# Designing a minibinder for a PqqD family protein

Target, a PqqD family protein from Chloroflexota: MTSAKRRPTEPRRQRNLADTRQSVERTRQAVREVQAGDDAELHLDPASELFFEFAGPLLLTARDQQEFSTAASIAEFVWMATFMDAATQALMLEEFIEETGLPDNMIPWLLDVYDELAARKAVLIGE

Starting binder, 65 residues: MALSKKELESLLKEFLKKNGKLTEKAKELEKADTEEKKKLIRKMVRFWEENGLSIKEYVEKFGFQ

This is the structural model for those sequences.
């Protein structure tokens, strides 16, 4: 009963690795265009650039400063959590859901975002 | 209404200046015990609620219809 007890740990619940690499590459292109435009003399340090590449799906959808701040904060949480071992990640996720008061029907959205960003981080820094 | 590339760059620079070195913060968090980890998360959520939309409001705009 290989399927019921321990299905291959959700290997395709999310996007596959190739989709993730493609998404990261598009974000990298957007960062390069920002750096090369009329701000060519300004550039992000490596850590800042990496965070932007990591968080691109959330940051690039922001329509105003408030949306950007919230998106960046969610991304910051995921960035920090995904440095931890699995038990610590579960603890941090539980605490985040509790503190934000996220409605139960929105938890699946958060988990999808978490998984997508975790996959992006793995592509960006290797894991 | 959408942010221009110039606005997006400016907001990112401001955010990272305020939030500093995220990798270094993660390394410090890794050393913290369980209660300190929880306190940090509460502090992060508090700061985000002071500066932006709550996560609930954000998800309602972009998530469920």
């Amino acid at each position: 009963m290989t399927s019921a007890k321990r299905r291959p740990t959700e290997p395709r619940r999310q996007r596959n690795l190739a989709d993730t690499r493609q998404s990261v590459e598009r974000t990298r292109q957007a960062v390069r265009e920002v750096q090369a435009g009329d701000d060519a003399e300004l550039h992000l340090d490596p850590a800042s650039e990496l965070f932007f590449e990591f968080a691109g799906p959330l940051l690039l959808t922001a329509r105003d400063q408030q949306e950007f701040s919230t998106a960046a904060s969610i991304a910051e949480f995921v960035w920090m959590a995904t440095f931890m071992d699995a038990a610590t990640q579960a603890l941090m996720l539980e605490e985040f859901i509790e503190e934000t008061g996220l409605p139960d029907n929105m938890i699946p959205w958060l988990l999808d975002v978490y998984d997508e960003l975790a996959a992006r981080k793995a592509v960006l820094i290797g894991e | 209404m959408a942010l221009s590339k110039k606005e997006l760059e400016s907001l990112l620079k401001e955010f990272l200046k305020k939030n500093g070195k995220l990798t270094e913060k993660a390394k410090e968090l890794e050393k913290a015990d369980t209660e300190e980890k929880k306190k940090l998360i509460r502090k992060m959520v508090r700061f985000w609620e002071e500066n932006g939309l709550s996560i609930k409001e954000y998800v309602e705009k972009f998530g469920f219809q």

The target site is mostly helical. It offers hydrophobic patches around Phe51, Phe52 and Phe68 and around Phe77, Met92 and Phe96, alongside acidic residues such as Glu67, Glu76 and Glu95. The binder meets it with three helices.

All structures and binding outcomes here are computed predictions, not laboratory measurements. Each trial mutates the running best, initially the starting binder, and is compared with it. Mutated residues always belong to the binder, and the partners they touch to the target.

## Trial 1

Q: Leu8 and Leu11 both touch target Phe68, while Ile41 sits against Phe77, Met92 and Phe96. What does Leu8Val/Leu11Trp/Ile41Trp do?

A: It is predicted to be very harmful, leaving no reliable pose. Two bulky tryptophans may crowd surfaces that suit smaller side chains.

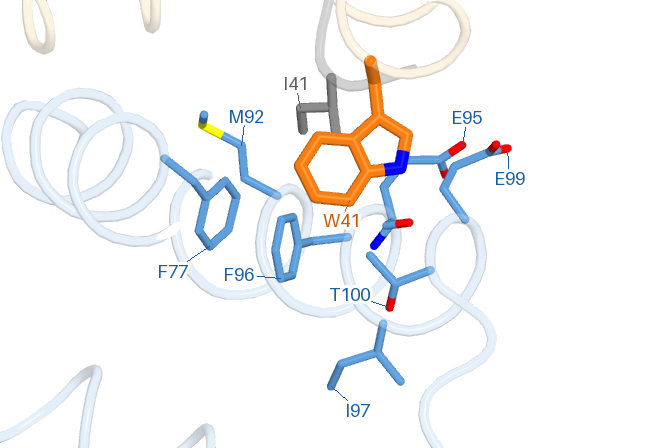
Ile41Trp overlaid on the earlier pose, with the old side chain gray, the new one orange, and target residues including Phe77 and Phe96 blue. Dashes in these pictures mark polar contacts in a single prediction; only those that persist from model to model count as bonds in the text.

## Trial 2

Q: Leu11 touches target Phe68, Leu29 lies among Met80, Met84 and Met92, and loop residue Leu53 meets Gln66 and Glu67. How does Leu11Met/Leu29Phe/Leu53Tyr fare?

A: The set is predicted to be severely harmful, and the binder's placement becomes uncertain. The replacements remain largely hydrophobic, suggesting that shape also matters.

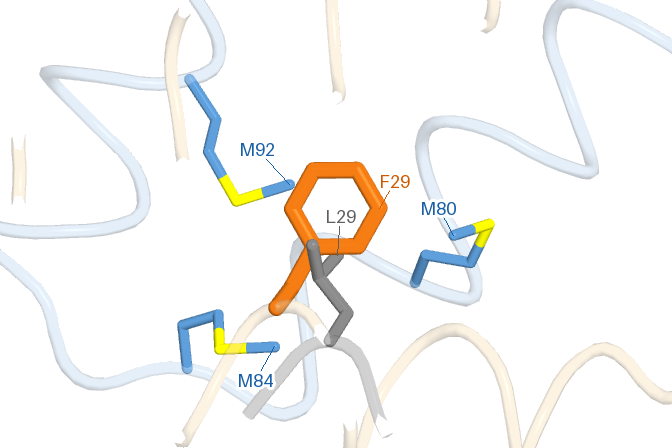
Leu29Phe beside target Met80, Met84 and Met92.

## Trial 3

Q: Leu3 rests on the target's Ala62–Asp64 loop, Met44 on Phe77 and Met80, and Trp48 on Ser73 and Phe96. What follows from Leu3Tyr/Met44Tyr/Trp48His?

A: A very harmful effect is predicted, with no dependable pose. Rigid tyrosine rings may fit poorly where flexible chains sit.

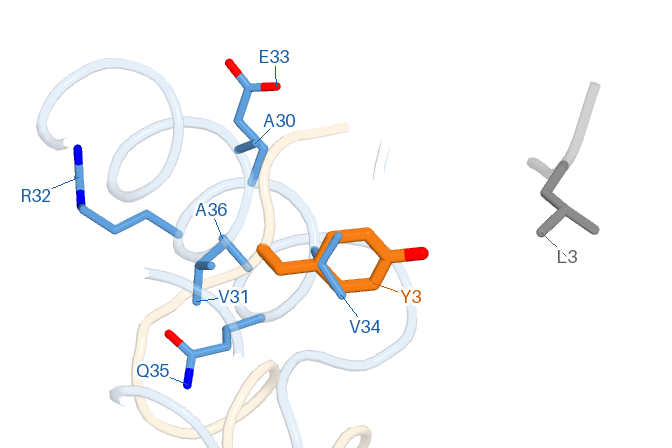
Leu3Tyr overlaid on the earlier pose, with target Ala30 through Ala36.

## Trial 4

Q: Leu22 touches target Phe51 and Glu76, Ile41 the Phe77 patch, and Phe62 meets Glu67. What about Leu22Tyr/Ile41Arg/Phe62His?

A: This is predicted to be strongly harmful, and no convincing complex emerges. Burying arginine's charge among hydrophobic groups is one plausible cost.

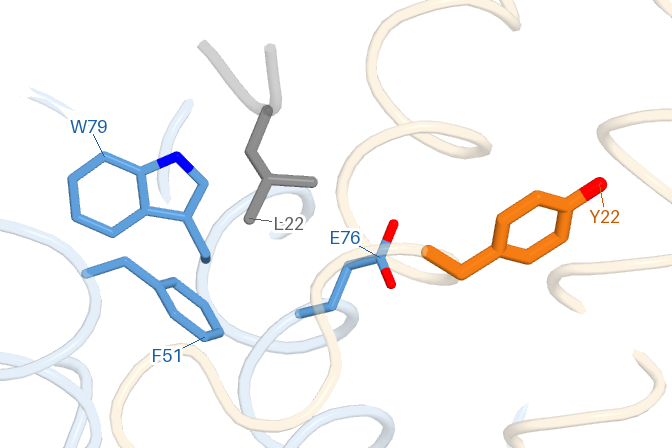
Leu22Tyr overlaid on the earlier pose, with target Phe51, Glu76 and Trp79.

## Trial 5

Q: In helix 1, Phe15 and Leu22 both touch target Phe51 and Glu76; in helix 2, Trp48 touches Ser73 and Phe96. What does Phe15Gln/Leu22Met/Trp48Leu do?

A: It is predicted to be helpful and becomes the running best. Gln15 retains target Phe51 and Ala72, Met22 meets Glu76 and Met80, and Leu48 exchanges Phe96 for Phe77. Binder Lys25 loses its salt bridge to target Glu76. Shedding two large rings may let the helices settle better, though no single mutation can be credited.

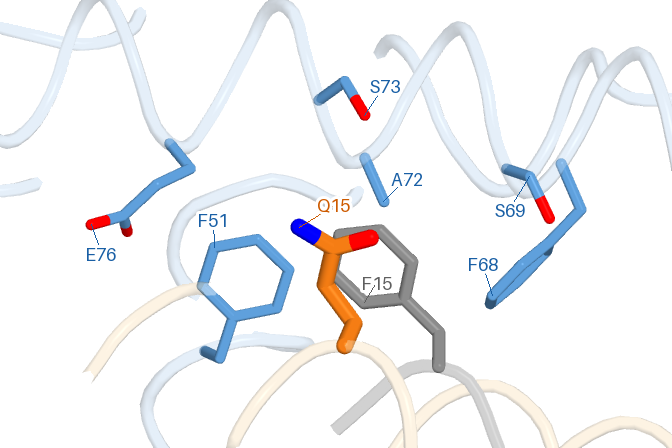
Phe15Gln beside target Phe51, Ala72 and Glu76.

## Trial 6

Q: Glu7 hydrogen-bonds to target Gln65, Glu9 grazes Leu42 and His43, and Lys37 hydrogen-bonds to Thr88. How does Glu7Asp/Glu9His/Lys37Met compare?

A: It is predicted to be very harmful, with the pose unresolved. Shorter aspartate may not reach its partner, and methionine lacks lysine's hydrogen-bond donor.

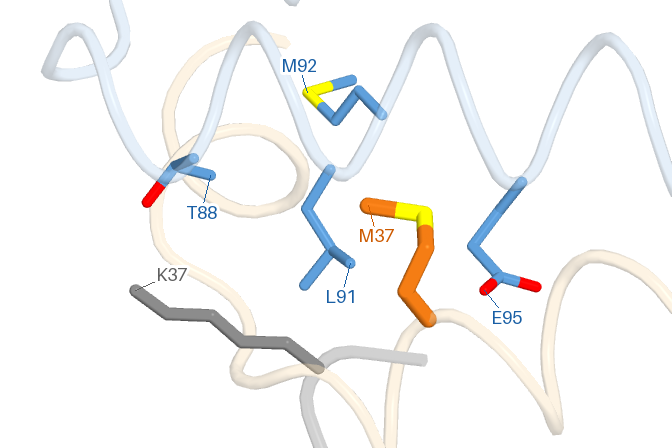
Lys37Met overlaid on the earlier pose, with target Thr88 and Leu91.

## Trial 7

Q: Met1 touches target Arg63, Leu8 touches Phe68, and Lys18 has no lasting partner. What comes of Met1Lys/Leu8Pro/Lys18Arg?

A: The combination is predicted to be severely harmful, and the binder cannot be placed reliably. Proline may distort helix 1, while lysine could repel target Arg63.

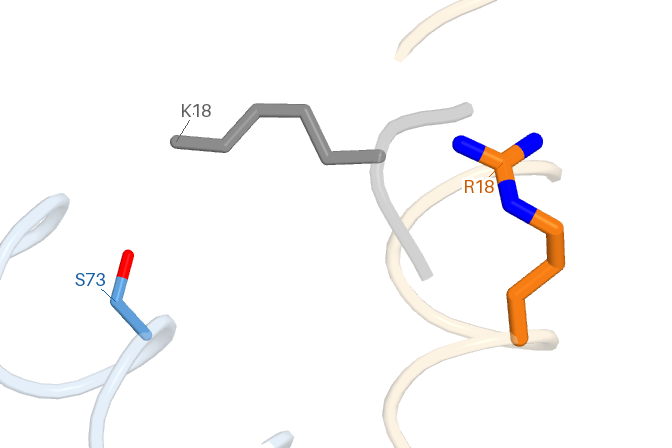
Lys18Arg overlaid on the earlier pose, with target Ser73.

## Trial 8

Q: Ala2 brushes target Arg63, Arg42 forms a salt bridge with Glu95, and Tyr58 lies against Ile74 and Trp109. What does Ala2Ser/Arg42Glu/Tyr58Arg do?

A: The predicted effect is strongly harmful, without a trustworthy pose. Glu42 would face a like charge, and removing the Tyr58 ring probably costs hydrophobic packing.

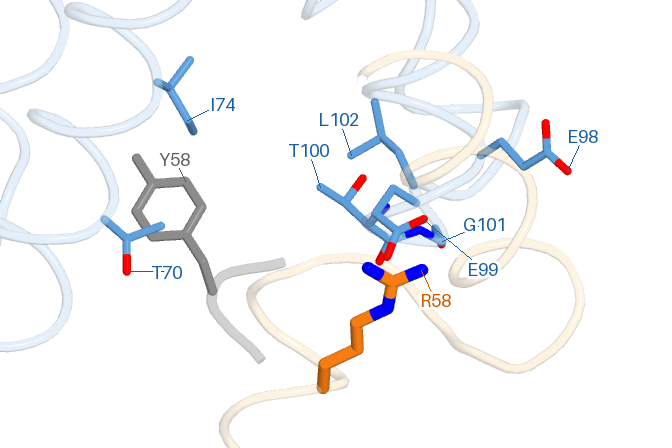
Tyr58Arg overlaid on the earlier pose, with target Thr70, Ile74 and Leu102.

## Trial 9

Q: Lys5 hydrogen-bonds to the target's Gln35 backbone and touches Asp38 and Glu41. Leu29 meets Met84 and Met92, and Leu53 skims Gln66 and Thr70. How does Lys5Glu/Leu29Ile/Leu53Glu fare?

A: It is predicted to be harmful. Glu5 bonds to the target's Leu42 backbone instead, Ile29 keeps only Met84, and Glu53 settles against Gln66 and Thr70. Binder Leu16, Ile41 and Tyr58 lose target Phe51, Phe77 and Trp109 respectively, which may outweigh packing gained elsewhere.

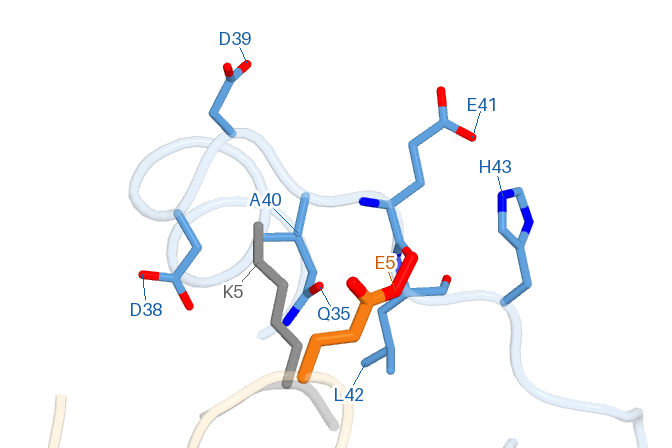
Lys5Glu beside target Gln35, Asp38, Glu41 and Leu42.

## Trial 10

Q: Leu12 nestles among target Leu44, Phe52 and Phe68, while Asn19 and Lys37 hydrogen-bond to Glu76 and Thr88 respectively. What about Leu12Tyr/Asn19His/Lys37Val?

A: These mutations are predicted to be very harmful together, leaving the arrangement uncertain. Tyrosine may fit the leucine's niche poorly, and both hydrogen bonds are at risk.

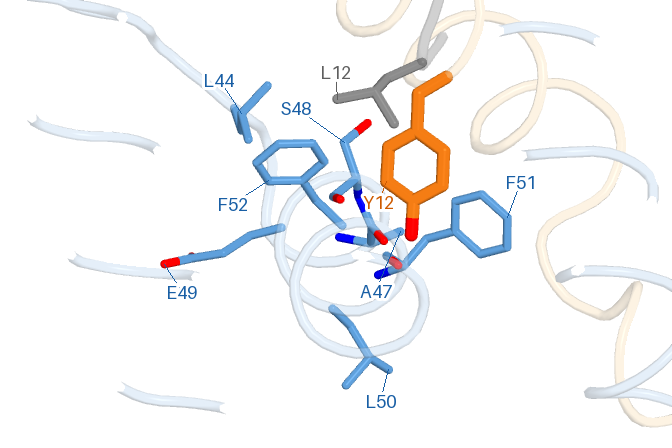
Leu12Tyr overlaid on the earlier pose, with target Leu44, Phe51 and Phe52.

## Trial 11

Q: Ile55 sits against target Ile74, Phe96 and Thr100, while Leu53 grazes Thr70 and Phe62 grazes Glu67. What follows from Leu53Tyr/Ile55Lys/Phe62Val?

A: A severely harmful change is predicted, and no clear pose remains. A likely contributor is lysine's charge entering a mostly nonpolar patch.

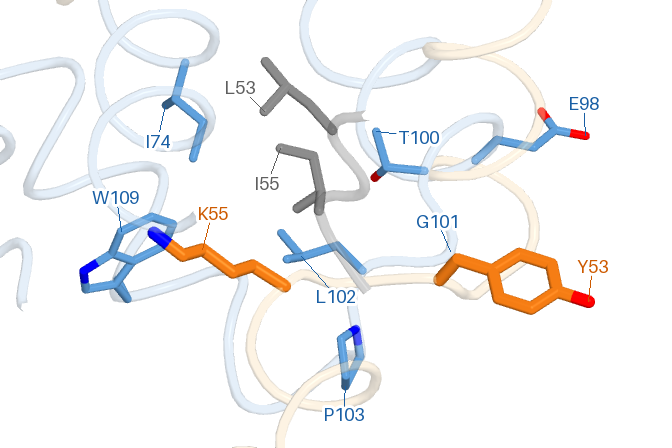
Ile55Lys and Leu53Tyr overlaid on the earlier pose, with target Ile74, Thr100 and Trp109.

## Trial 12

Q: Lys5 bonds to the target's Gln35 backbone, Glu9 brushes Leu42, and Lys38 lies along Leu91 and Glu95. What does Lys5Leu/Glu9Lys/Lys38His do?

A: It is predicted to be strongly harmful, with no credible placement. Removing two lysines from acidic surroundings may spoil the charge match.

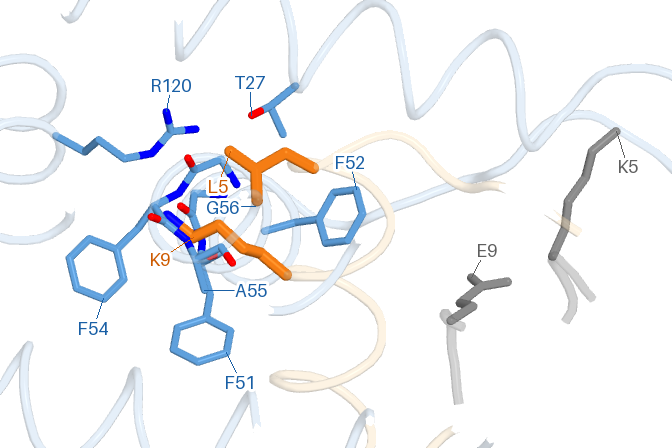
Lys5Leu and Glu9Lys overlaid on the earlier pose, with target Leu50 through Gly56.

## Trial 13

Q: Glu7 hydrogen-bonds to target Gln65, while Ala26 and Glu30 just reach Met84. How does Glu7Ser/Ala26Tyr/Glu30Val compare?

A: The trio is predicted to be very harmful and yields no reliable complex. Serine may be too short for the hydrogen bond, and tyrosine too large for alanine's space.

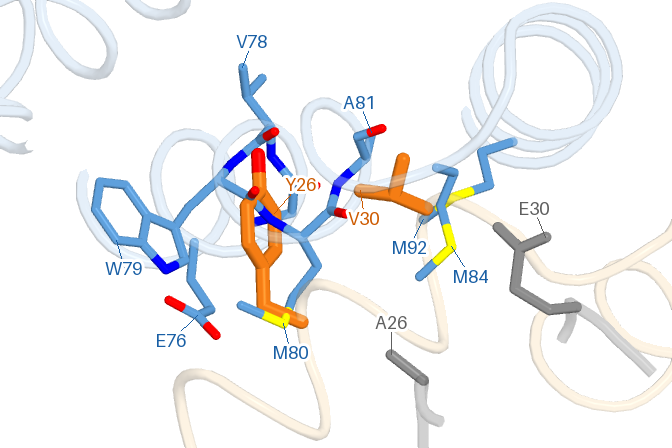
Ala26Tyr and Glu30Val overlaid on the earlier pose, with target Met80 and Met84.

## Trial 14

Q: Lys5 touches target Asp38 and Glu41, Leu11 meets Gln65 and Phe68, and Glu30 skims Met84. What comes of Lys5Phe/Leu11Val/Glu30Leu?

A: The prediction is a severely harmful effect, with the binder's position in doubt. Phenylalanine offers the acidic loop no charge, and valine, shorter and less suited to helices, may cover target Phe68 poorly.

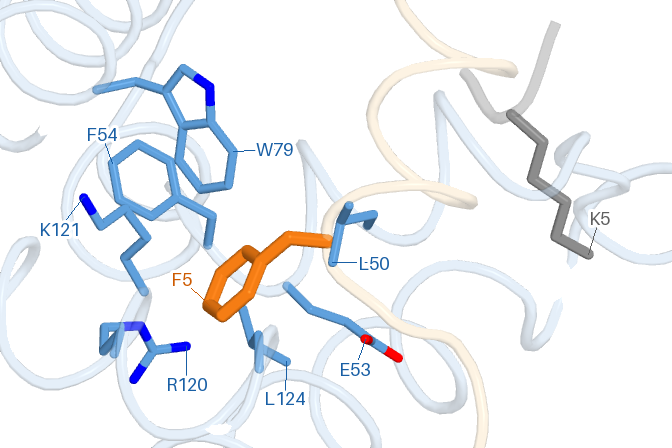
Lys5Phe overlaid on the earlier pose, with target Leu50, Phe54 and Trp79.

## Trial 15

Q: Leu12 touches target Phe52 and Phe68, Leu29 meets Met84 and Met92, and Ile55 meets Ile74 and Phe96. What about Leu12Arg/Leu29Ile/Ile55Asn?

A: This is predicted to be very harmful, and no dependable pose emerges. Charged or polar groups would enter two hydrophobic patches, probably without compensation for shedding their water.

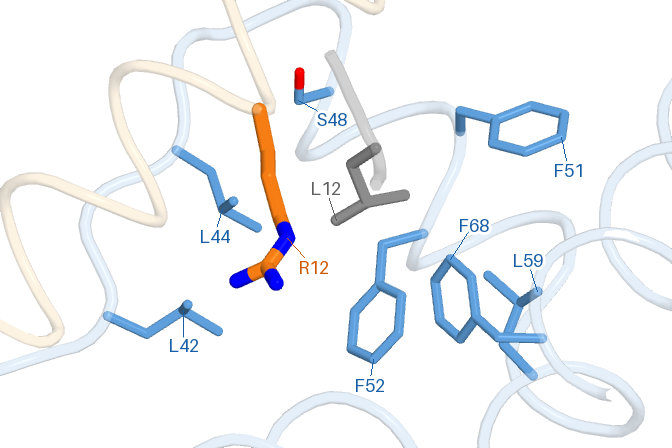
Leu12Arg overlaid on the earlier pose, with target Leu44, Phe52 and Phe68.

## Trial 16

Q: Leu12 contacts target Leu44, Phe52 and Phe68, Gln15 contacts Phe51 and Ala72, and Glu30 grazes Met84. How does Leu12Met/Gln15Leu/Glu30Leu fare?

A: It is predicted to be strongly harmful. Met12 trades target Phe68 for Ser48, Leu15 loses Ala72, and Leu30 rests on Met84. Binder Asn19 swaps its hydrogen bond to target Glu76 for a backbone one. Helix 1 may have shifted into a poorer fit despite the added hydrophobic surface.

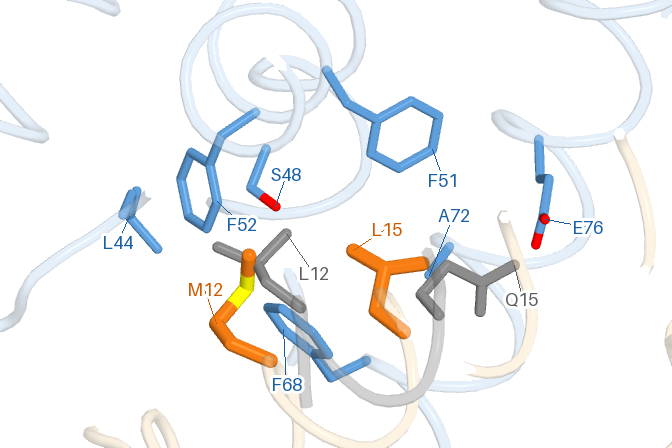
Leu12Met and Gln15Leu beside target Phe51, Phe52 and Phe68.

## Trial 17

Q: Lys5 bonds to the target's Gln35 backbone, Leu11 covers Phe68, and Leu53 brushes Gln66 and Thr70. What does Lys5Arg/Leu11Asp/Leu53Glu do?

A: A very harmful result is predicted, leaving the pose unsettled. Aspartate against an aromatic ring is a likely culprit, although its effect is not isolated.

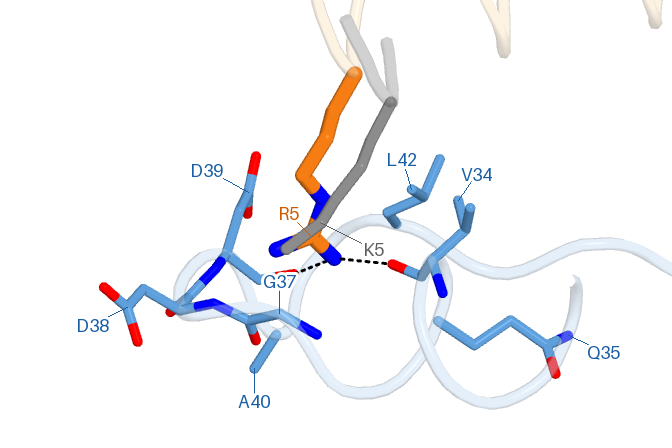
Lys5Arg beside target Val34, Gln35 and Asp38.

## Trial 18

Q: Lys18 lacks a stable partner, Leu53 skims target Gln66 and Thr70, and Lys61 forms a salt bridge with Asp64. What follows from Lys18Tyr/Leu53Glu/Lys61Glu?

A: The set is predicted to be harmless but essentially neutral, so it is not kept. Tyr18 stays unengaged, Glu53 makes a backbone hydrogen bond with target Thr70, and Glu61 pairs with Arg63. This target loop carries both charges, which may explain why the reversal is tolerated.

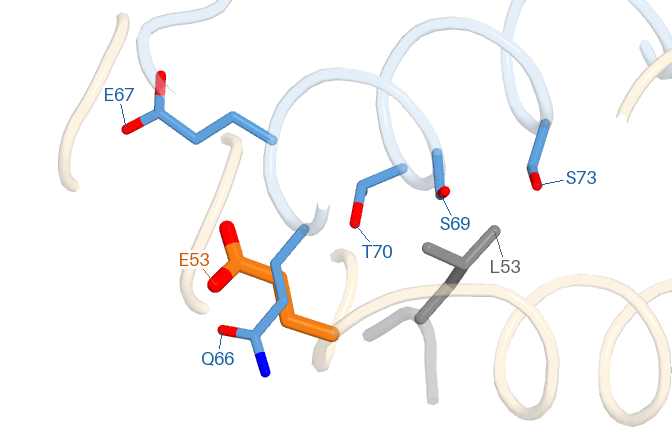
Leu53Glu beside target Gln66, Thr70 and Ser73.

## Trial 19

Q: Lys38 lies along target Leu91 and Glu95, Val59 touches Met106, and Glu60 has no regular partner. How does Lys38Arg/Val59Ala/Glu60Lys compare?

A: The combination is predicted to be helpful and is carried forward. Arg38 keeps the packing and adds salt bridges to target Glu94 and Glu95, Ala59 meets Pro103, and Lys60 stays free. Elsewhere, binder Gln65 gains a backbone hydrogen bond with target Asn105, while binder Lys5 loses its bond to Gln35. Arginine's broad charged tip plausibly suits the adjacent glutamates, but the mutations share the credit.

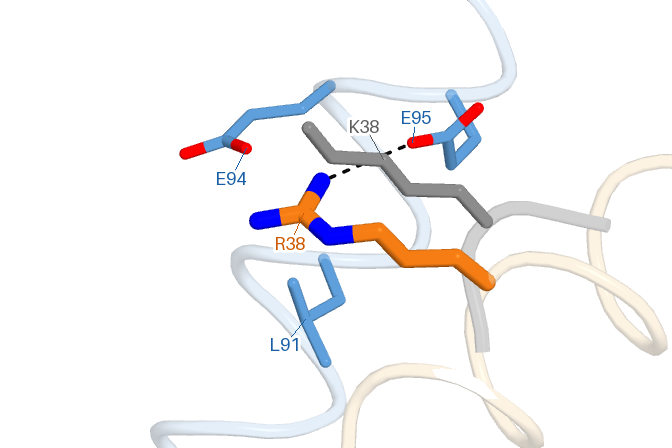
Lys38Arg beside target Leu91, Glu94 and Glu95.

## The final design

The overall best combines Phe15Gln/Leu22Met/Trp48Leu with Lys38Arg/Val59Ala/Glu60Lys and is predicted to be far better than the start, with a confidently modelled interface.

Final sequence: MALSKKELESLLKEQLKKNGKMTEKAKELEKADTEEKRKLIRKMVRFLEENGLSIKEYAKKFGFQ

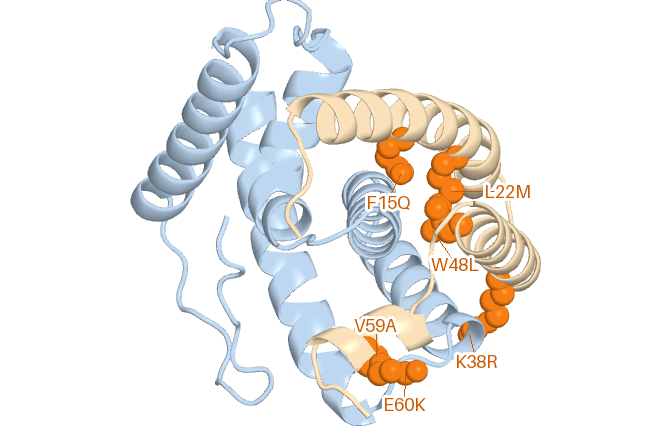
The whole final complex, with the target pale blue, the binder pale orange, and side chains that differ from the start as orange spheres.

## What this target wants

Because mutations are tested in groups, preferences at single positions are inferences. The predictions favor medium-sized aliphatic side chains on the hydrophobic patches: binder Leu8, Leu11 and Leu12 around target Phe68, and binder Ile41, Val45, Leu48 and Ile55 across target Phe77 and Phe96. Binder Gln15 fits beside target Phe51, and binder Tyr58 supplies a ring against target Trp109.

Around this core, they favor positive binder residues at 38 and 42, facing the target's Glu94 and Glu95 patch, and hydrogen-bonding ones at 19 and 37, facing target Glu76 and Thr88. Binder positions 18, 53 and 61 appear more tolerant.

The predictions argue against charges or bulky rings at the aliphatic positions, proline in helix 1, and replacing binder Lys5. Even modest hydrophobic swaps at binder positions 11, 12 and 29 appear only in harmful combinations, so fit seems to count for more than hydrophobicity alone.